# Minibinder variants against a cyanobacterial pentapeptide repeat protein

The target was a pentapeptide repeat-containing protein from Cyanophyceae.

Target sequence: MNDSKRELTEITVKELLRRYAAGERDFSYVAIDDLHEKLPRGVDLSSINLERSGLNVDFSGCIVRKANLRYTIWHFWKWENADFSDSDFTGINNISSCIFTRCNFSYTNWEEADLLQSTFEDCDLTGASFDNARLTEVDFYG

Starting binder sequence: GLTRVEKFIPYFLDVVAKLIDLAEKGEKEEARKLIREFRGELRKVLKELSFEEFYELLRMMMEDYKEEYKKFVDIVLEVQ

The predicted pose of the binder on its target:
């Protein structure tokens, strides 16, 4: 990325779901928050490309397999029971602390991820790679 | 008395004010130390909050104190 930050396009959860249902998969460089509308439990957003997006979204109960989450910016969150198996979290940047409970992170890539002071509780991390990740004060329980 | 969420907000605002001052002075290492301390306190709170309380905290930080939260994010990204 060059020295200037690219401005993110703000979209709503409703807009995301509508465009995804219409077959769109490229949601790179967006800013999404769910302050006014939450993702329904059981929503399937598999194969979504969220690369370099700013994410303030509760993915609890969602299916988000084989997703591209490379170089995303994450705010502080509590998620439970989300399926992110086979997804790419390379280079994510955690603005604050996040708590993940009973999430499926099997076969995920967290290379170069900044996970400082986050918690993984009862998560499936089978086959996950944390090469060059910043794991300072990360708690792994279960 | 104030709710657990309402009590956290003054702490957050104090942290933002201190971070602005440190960033203006170029004190990057002290800013990193304060951010790490804030993240630790936030993690403790998040572990104790119900989802309703968590969404109230999120709403207050992202909507009621949007400008302060934006400055916090900008500084975090700057000093990393």
């Amino acid at each position: 990325m060059n020295d200037s930050k690219r401005e993110l396009t703000e979209i709503t959860v409703k807009e995301l779901l509508r465009r995804y249902a219409a077959g769109e998969r490229d949601f790179s460089y967006v800013a999404i928050d769910d302050l006014h509308e939450k993702l329904p439990r059981g929503v399937d957003l598999s194969s979504i490309n969220l690369e370099r997006s700013g994410l303030n979204v509760d993915f609890s109960g969602c299916i988000v397999r084989k997703a591209n989450l490379r170089y995303t910016i994450w705010h502080f969150w509590k998620w439970e029971n989300a399926d992110f198996s086979d997804s790419d979290f390379t280079g994510i940047n955690n603005i604050s602390s996040c708590i993940f409970t009973r999430c499926n992170f099997s076969y995920t890539n967290w290379e170069e991820a900044d996970l400082l002071q986050s918690t993984f509780e009862d998560c499936d991390l089978t086959g996950a790679s944390f090469d060059n990740a910043r794991l300072t004060e990360v708690d792994f329980y279960g | 008395g104030l709710t657990r969420v309402e009590k956290f907000i003054p702490y957050f605002l104090d942290v933002v004010a201190k971070l602005i001052d440190l960033a203006e002075k170029g004190e990057k290492e002290e800013a990193r130390k304060l951010i790490r301390e804030f993240r630790g306190e936030l993690r403790k709170v998040l572990k104790e909050l119900s989802f309703e309380e968590f969404y109230e905290l999120l709403r207050m930080m992202m909507e009621d104190y949007k400008e302060e939260y934006k400055k916090f994010v900008d500084i975090v990204l700057e000093v990393q």

All structures were computed, and every effect on binding was predicted from them rather than measured.

## L58R

Introducing L58R gave tighter predicted binding. In binder helix 3, Leu58 had rested against the target's Leu35, Phe76 and Trp77. Arginine stayed against the first two while adding a salt bridge to target Asp34 and hydrogen bonds to Asn56, including its backbone. A long side chain with a charged tip probably suited this mix of greasy and polar neighbours. The variant became the parent sequence, the base for further swaps.

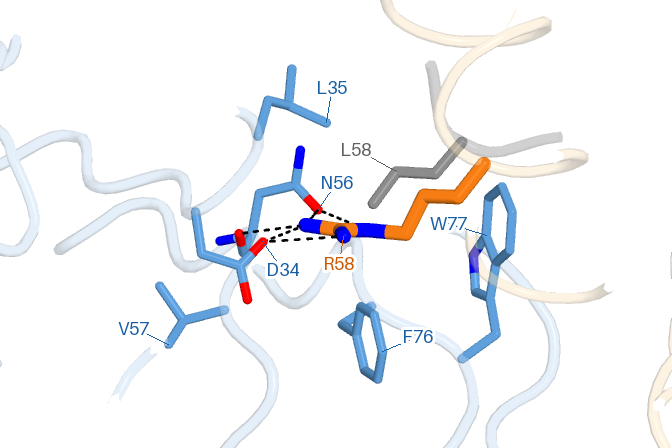
L58R, with the old side chain gray, the new one orange, and target residues including Asp34, Asn56 and Phe76 blue. Throughout, dashed lines are the polar contacts of just the one model drawn; the text goes by what most predictions agree on, which may be fewer bonds.

## M62D and V73D

With M62D and V73D, predicted binding got worse, and both were dropped. In helix 3, Asp62 traded methionine's contact with target Asn56 and His75 for a hydrogen bond to Asn56. In helix 4, Asp73 stayed beside target Ile95 and hydrogen-bonded to His75. The new bonds may not have repaid the cost of burying charges.

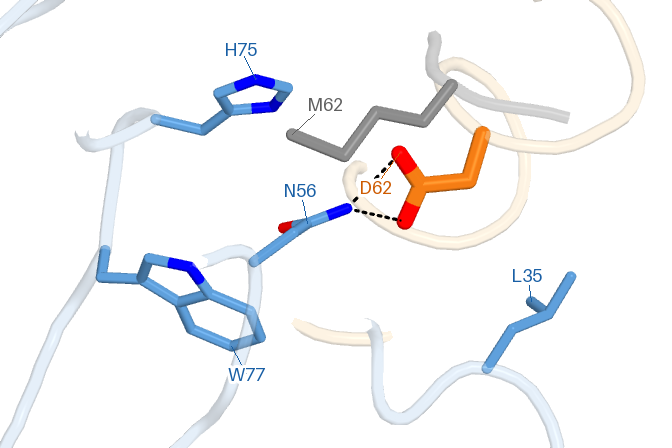
M62D near target Asn56 and His75.

## R58N, L77Y and E78F

The R58N, L77Y and E78F variant roughly tied the parent sequence on predicted affinity and was not kept. Asn58 gave up the salt bridge to target Asp34 but still hydrogen-bonded to Asn56, hinting that the bridge was dispensable. In helix 4, Tyr77 met target Ile95 as leucine had, and neither residue at position 78 made lasting contact.

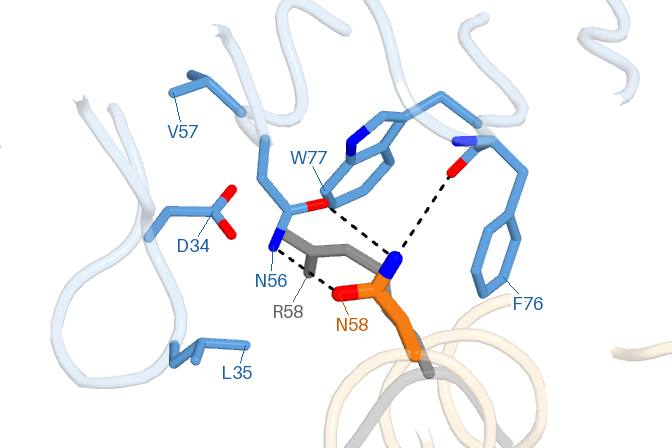
R58N near target Asp34, Asn56 and Phe76.

## L42Q, L49V and Y55L

Together, L42Q, L49V and Y55L made for a worse predicted binder and were discarded. In helix 2, Gln42 reached target Ser96 and the Ser97 backbone, where leucine had only grazed Ser96. However, loop residue Val49 lost a backbone hydrogen bond to target Lys78, and helix 3's Leu55 lost tyrosine's hydrogen bond to target Asp58 and most contact with Lys38. Those losses may have outweighed the gain.

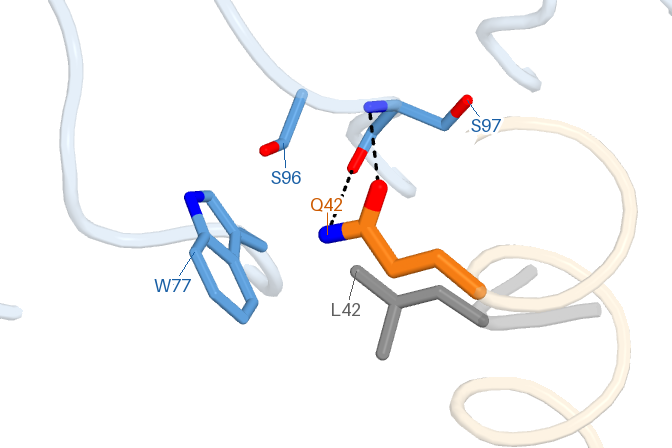
L42Q near target Trp77, Ser96 and Ser97.

## R43K

Introducing R43K left predicted binding steady, so the parent sequence stood. In helix 2, lysine lost arginine's hydrogen bonds to the backbone of target Gln117 and Ser118, but retained the backbone bond to Glu137 and the salt bridge to Asp139. The positive charge seemed to matter more than arginine's extra donors.

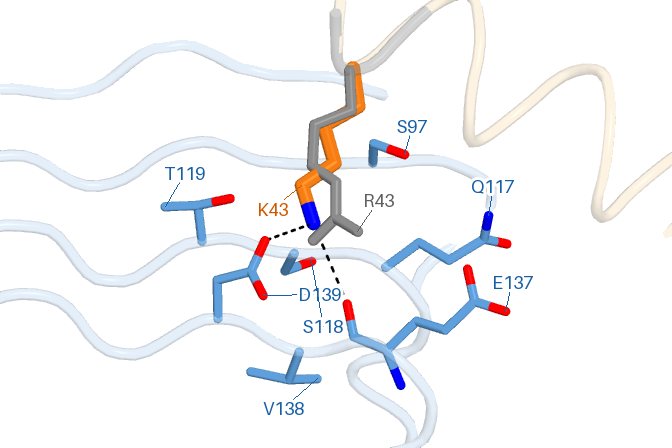
R43K near target Gln117, Glu137 and Asp139.

## Y55E and Y69F

When it came to Y55E and Y69F, modelled binding weakened, and neither was retained. Glu55 formed a salt bridge with target Lys38 but put a like charge beside target Asp58, tyrosine's former hydrogen-bond partner. In helix 4, Phe69 touched target His75 and Phe76 but lacked the hydroxyl that had bonded to His75. Either swap could have been responsible.

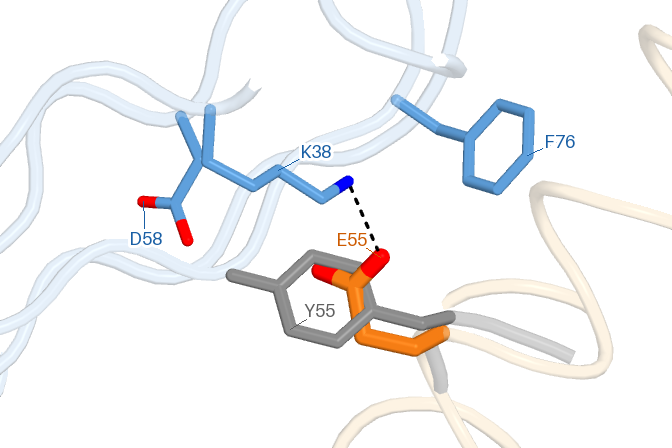
Y55E near target Lys38 and Asp58.

## L49Q and Y69N

Against the parent sequence, the L49Q and Y69N variant lost heavily on predicted affinity and was set aside. Gln49 preserved the backbone bond to target Lys78. Asn69 still hydrogen-bonded to target His75 but had no ring to lay against it, suggesting that the bond alone was not enough.

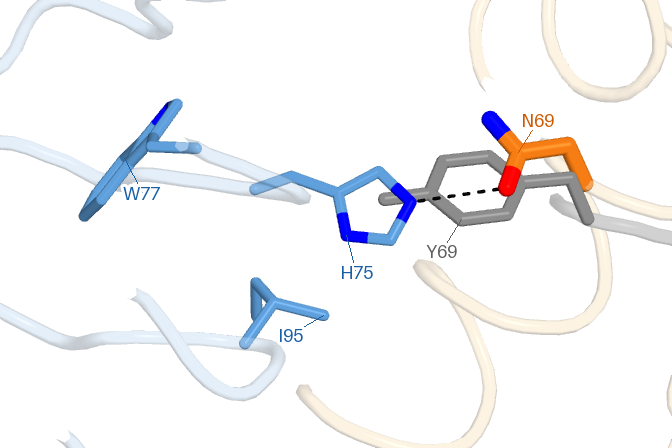
Y69N near target His75 and Ile95.

## K47Y

K47Y made for an essentially unchanged predicted binder and was not adopted. Helix 2's Lys47 had touched target Ile99 and Thr119 and paired with Asp139; tyrosine kept only the Ile99 contact. Binder Arg43 gained a hydrogen bond to Thr119 and still paired with Asp139, which may have cushioned the loss.

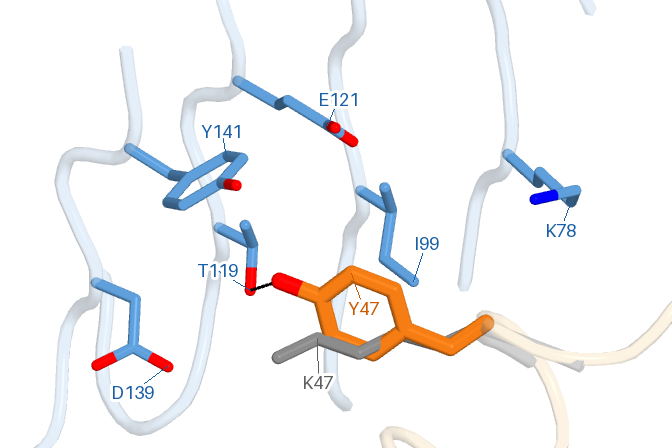
K47Y near target Ile99, Thr119 and Asp139.

## R43K, F51D and M62F

Introducing R43K, F51D and M62F tightened predicted binding, and this variant became the parent sequence. Lys43 kept the salt bridge to target Asp139, touched Ile99 and hydrogen-bonded to Thr119. In helix 3, Asp51 abandoned phenylalanine's contacts with target Lys78 and Glu80, while Phe62 settled against target Leu35, Asn56 and Trp77. Binder Leu57 also reached Trp77. Better hydrophobic cover there was a plausible explanation, but no swap could be credited individually.

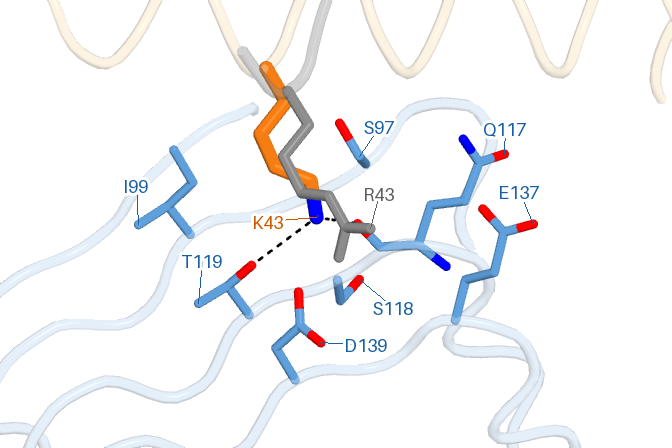
R43K near target Ile99, Thr119 and Asp139.

## R36D, R58T and F62D

With R36D, R58T and F62D, predicted binding got far worse, and all were dropped. In helix 2, Asp36 exchanged arginine's salt bridge to target Glu137 for one to Arg134. Thr58 touched target Phe76 but lost the polar links to Asp34 and Asn56. Asp62 hydrogen-bonded to Asn56 but left Trp77. Stripping both polar and aromatic contacts from helix 3 probably contributed.

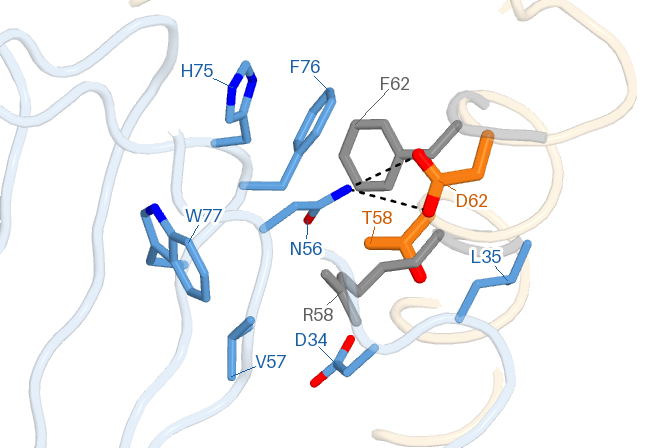
R58T and F62D near target Asp34, Asn56 and Trp77.

## K43R, R58L and F62M

The K43R, R58L and F62M variant, which restored the starting residues at these positions, lost on predicted affinity and was not kept. Arg43 regained backbone bonds to target Ser118 and Glu137. Leu58, however, could not bond to target Asp34 or Asn56, and Met62 touched Phe76 instead of Trp77. The decline agreed with the earlier benefit of L58R alone.

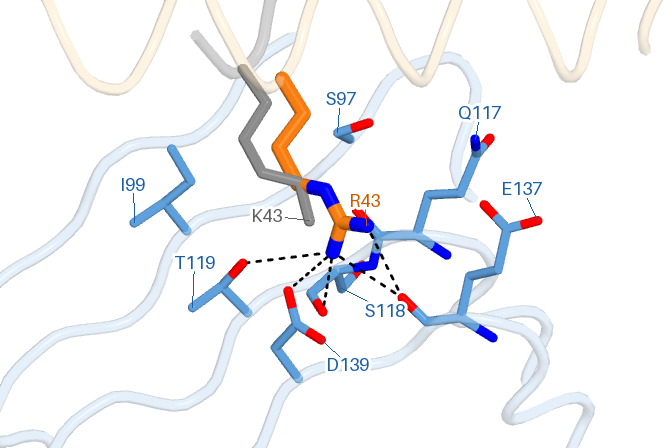
K43R near target Gln117, Ser118 and Asp139.

## Y69L

Y69L made for a much worse predicted binder and was discarded. Leucine lost both the ring contact and the hydrogen bond with target His75, finding no stable replacement. Binder Leu42, Leu46 and Leu57 also came away from target Trp77, so Tyr69 may have helped seat the wider interface.

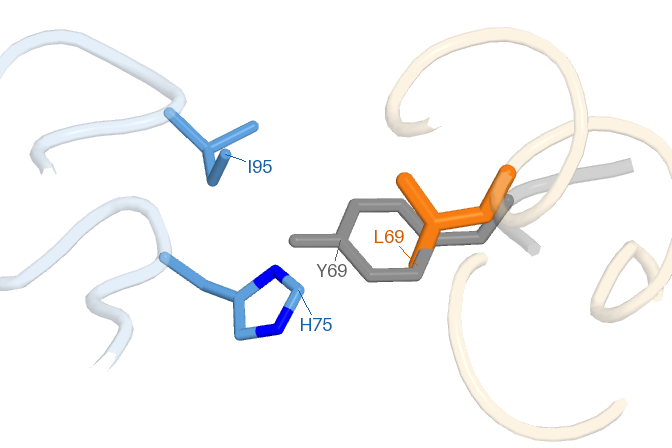
Y69L near target His75 and Ile95.

## Y69F and L77D

Introducing Y69F and L77D loosened predicted binding sharply, and the parent sequence stood. Phe69 again touched target His75 and Phe76 without a hydrogen bond. Asp77 lost leucine's hydrophobic contact with target Ile95 and only brushed Asn93. A ring alone seemed insufficient at position 69, though the new charge could also have been costly.

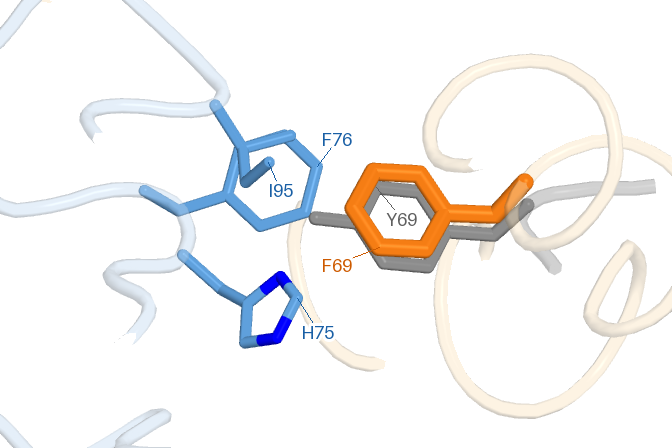
Y69F near target His75 and Phe76.

## L42Y and L77N

For L42Y and L77N, modelled binding worsened, and neither was carried forward. Tyr42 lay against target Phe76, Ser96 and Ser97 instead of Trp77, which also lost binder Leu46, Phe54 and Leu57. Asn77 exchanged contact with target Ile95 for a hydrogen bond to Asn93. Reduced hydrophobic contact in either place might explain the result.

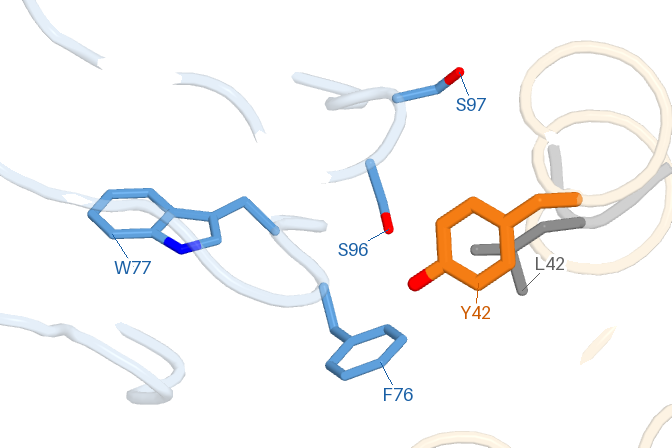
L42Y near target Phe76, Trp77 and Ser96.

## L42Q, L46I and R58V

Against the parent sequence, the L42Q, L46I and R58V variant lost on predicted affinity and was set aside. Gln42 hydrogen-bonded to target Ser96 and Ser97, helix 2's Ile46 met target Ile99, and Val58 touched Phe76 without arginine's polar bonds. All three left target Trp77, as did binder Leu57, Met61 and Phe62. Uncovering that ring probably added to the cost of losing Arg58.

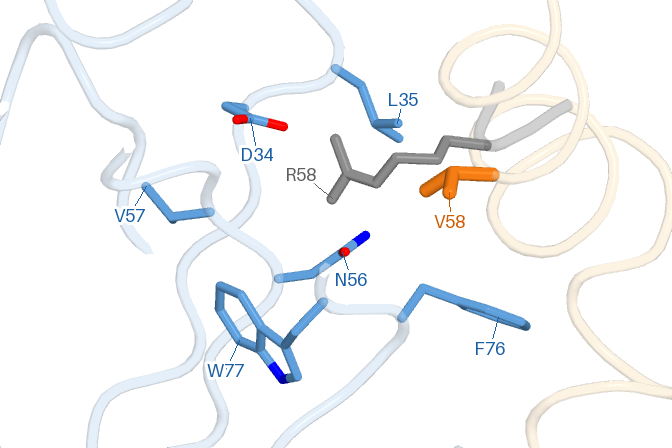
R58V near target Asp34, Asn56 and Phe76.

## K47Y and F54L

Together, K47Y and F54L made for a better predicted binder, which became the parent sequence. Tyr47 stayed against target Ile99 and added a hydrogen bond to Glu121. In helix 3, Leu54 touched target Phe76 and Trp77, where phenylalanine had touched Trp77 and Lys78. Binder Leu46 gained contact with Lys78 and Ile99, perhaps given room by the smaller neighbour. K47Y had been neutral in an earlier background, but F54L was never tested alone, so the credit remained shared.

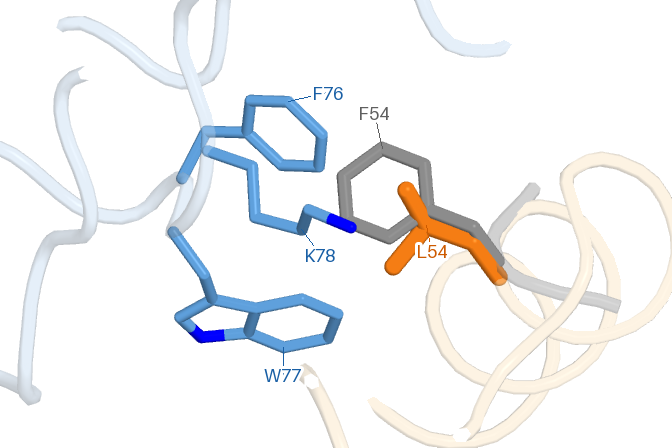
F54L near target Phe76, Trp77 and Lys78.

## R39L and V73Y

Introducing R39L and V73Y gave looser predicted binding, and both were dropped. In helix 2, Leu39 stayed against target Ser96, Leu116 and Gln117, and its backbone bonded to Ser97, but arginine's hydrogen bonds to the Asn94 and Ile95 backbone were gone. Tyr73 met target His75 and Ile95 just as valine had. The missing arginine bonds seemed the likelier cause.

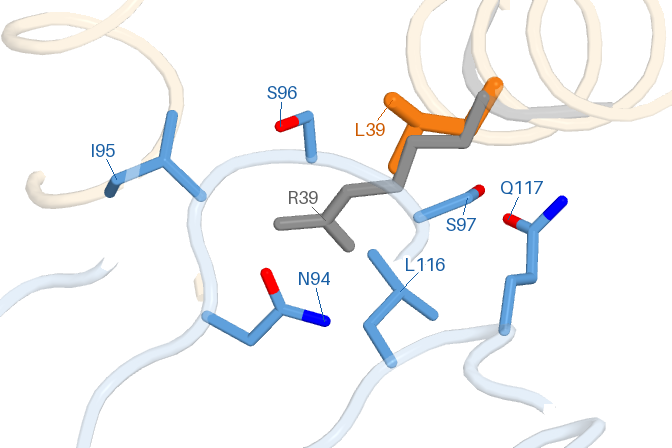
R39L near target Asn94, Ile95 and Ser96.

## The resulting design

The best design carried R43K, K47Y, F51D, F54L, L58R and M62F. It was predicted to bind far better than the starting sequence, with a confidently modelled interface.

Final binder sequence: GLTRVEKFIPYFLDVVAKLIDLAEKGEKEEARKLIREFRGELKKVLYELSDEELYELRRMMFEDYKEEYKKFVDIVLEVQ

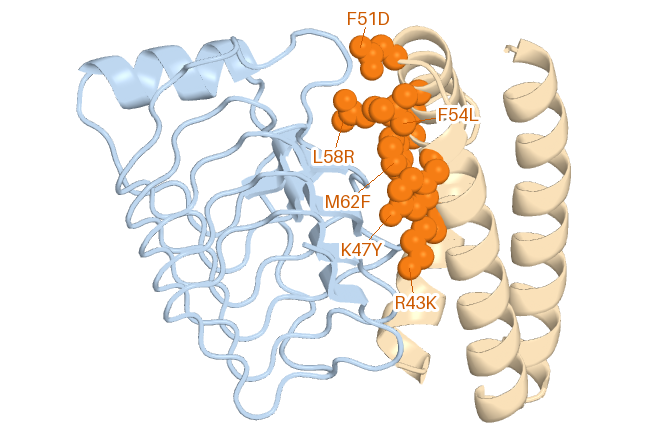
The whole final complex, with the target pale blue, the binder pale orange and side chains that differ from the start as orange spheres.

## What the predictions favored

The predictions favored a hydrophobic cluster around target Trp77, supplied by binder Leu42, Leu46, Leu54, Leu57, Met61 and Phe62. Binder Phe72, Val73 and Leu77 covered target Ile95. At binder position 69 they favored tyrosine, offering target His75 both a ring and a hydrogen bond; every variant replacing it fared worse.

Around this core, they favored a side chain at binder position 58 able to hydrogen-bond to target Asn56, with arginine also reaching Asp34, and a positive charge at position 43 facing target Asp139. The best design also had Arg36 paired with target Glu137, Arg39 bonded to the target's Asn94 and Ile95 backbone, and Tyr47 reaching target Ile99 and Glu121.

The changes to avoid, though mostly tested in combination, were aspartate at binder positions 62, 73 or 77, a purely hydrophobic residue at 39 or 58, and swaps that pulled the binder's leucines away from target Trp77.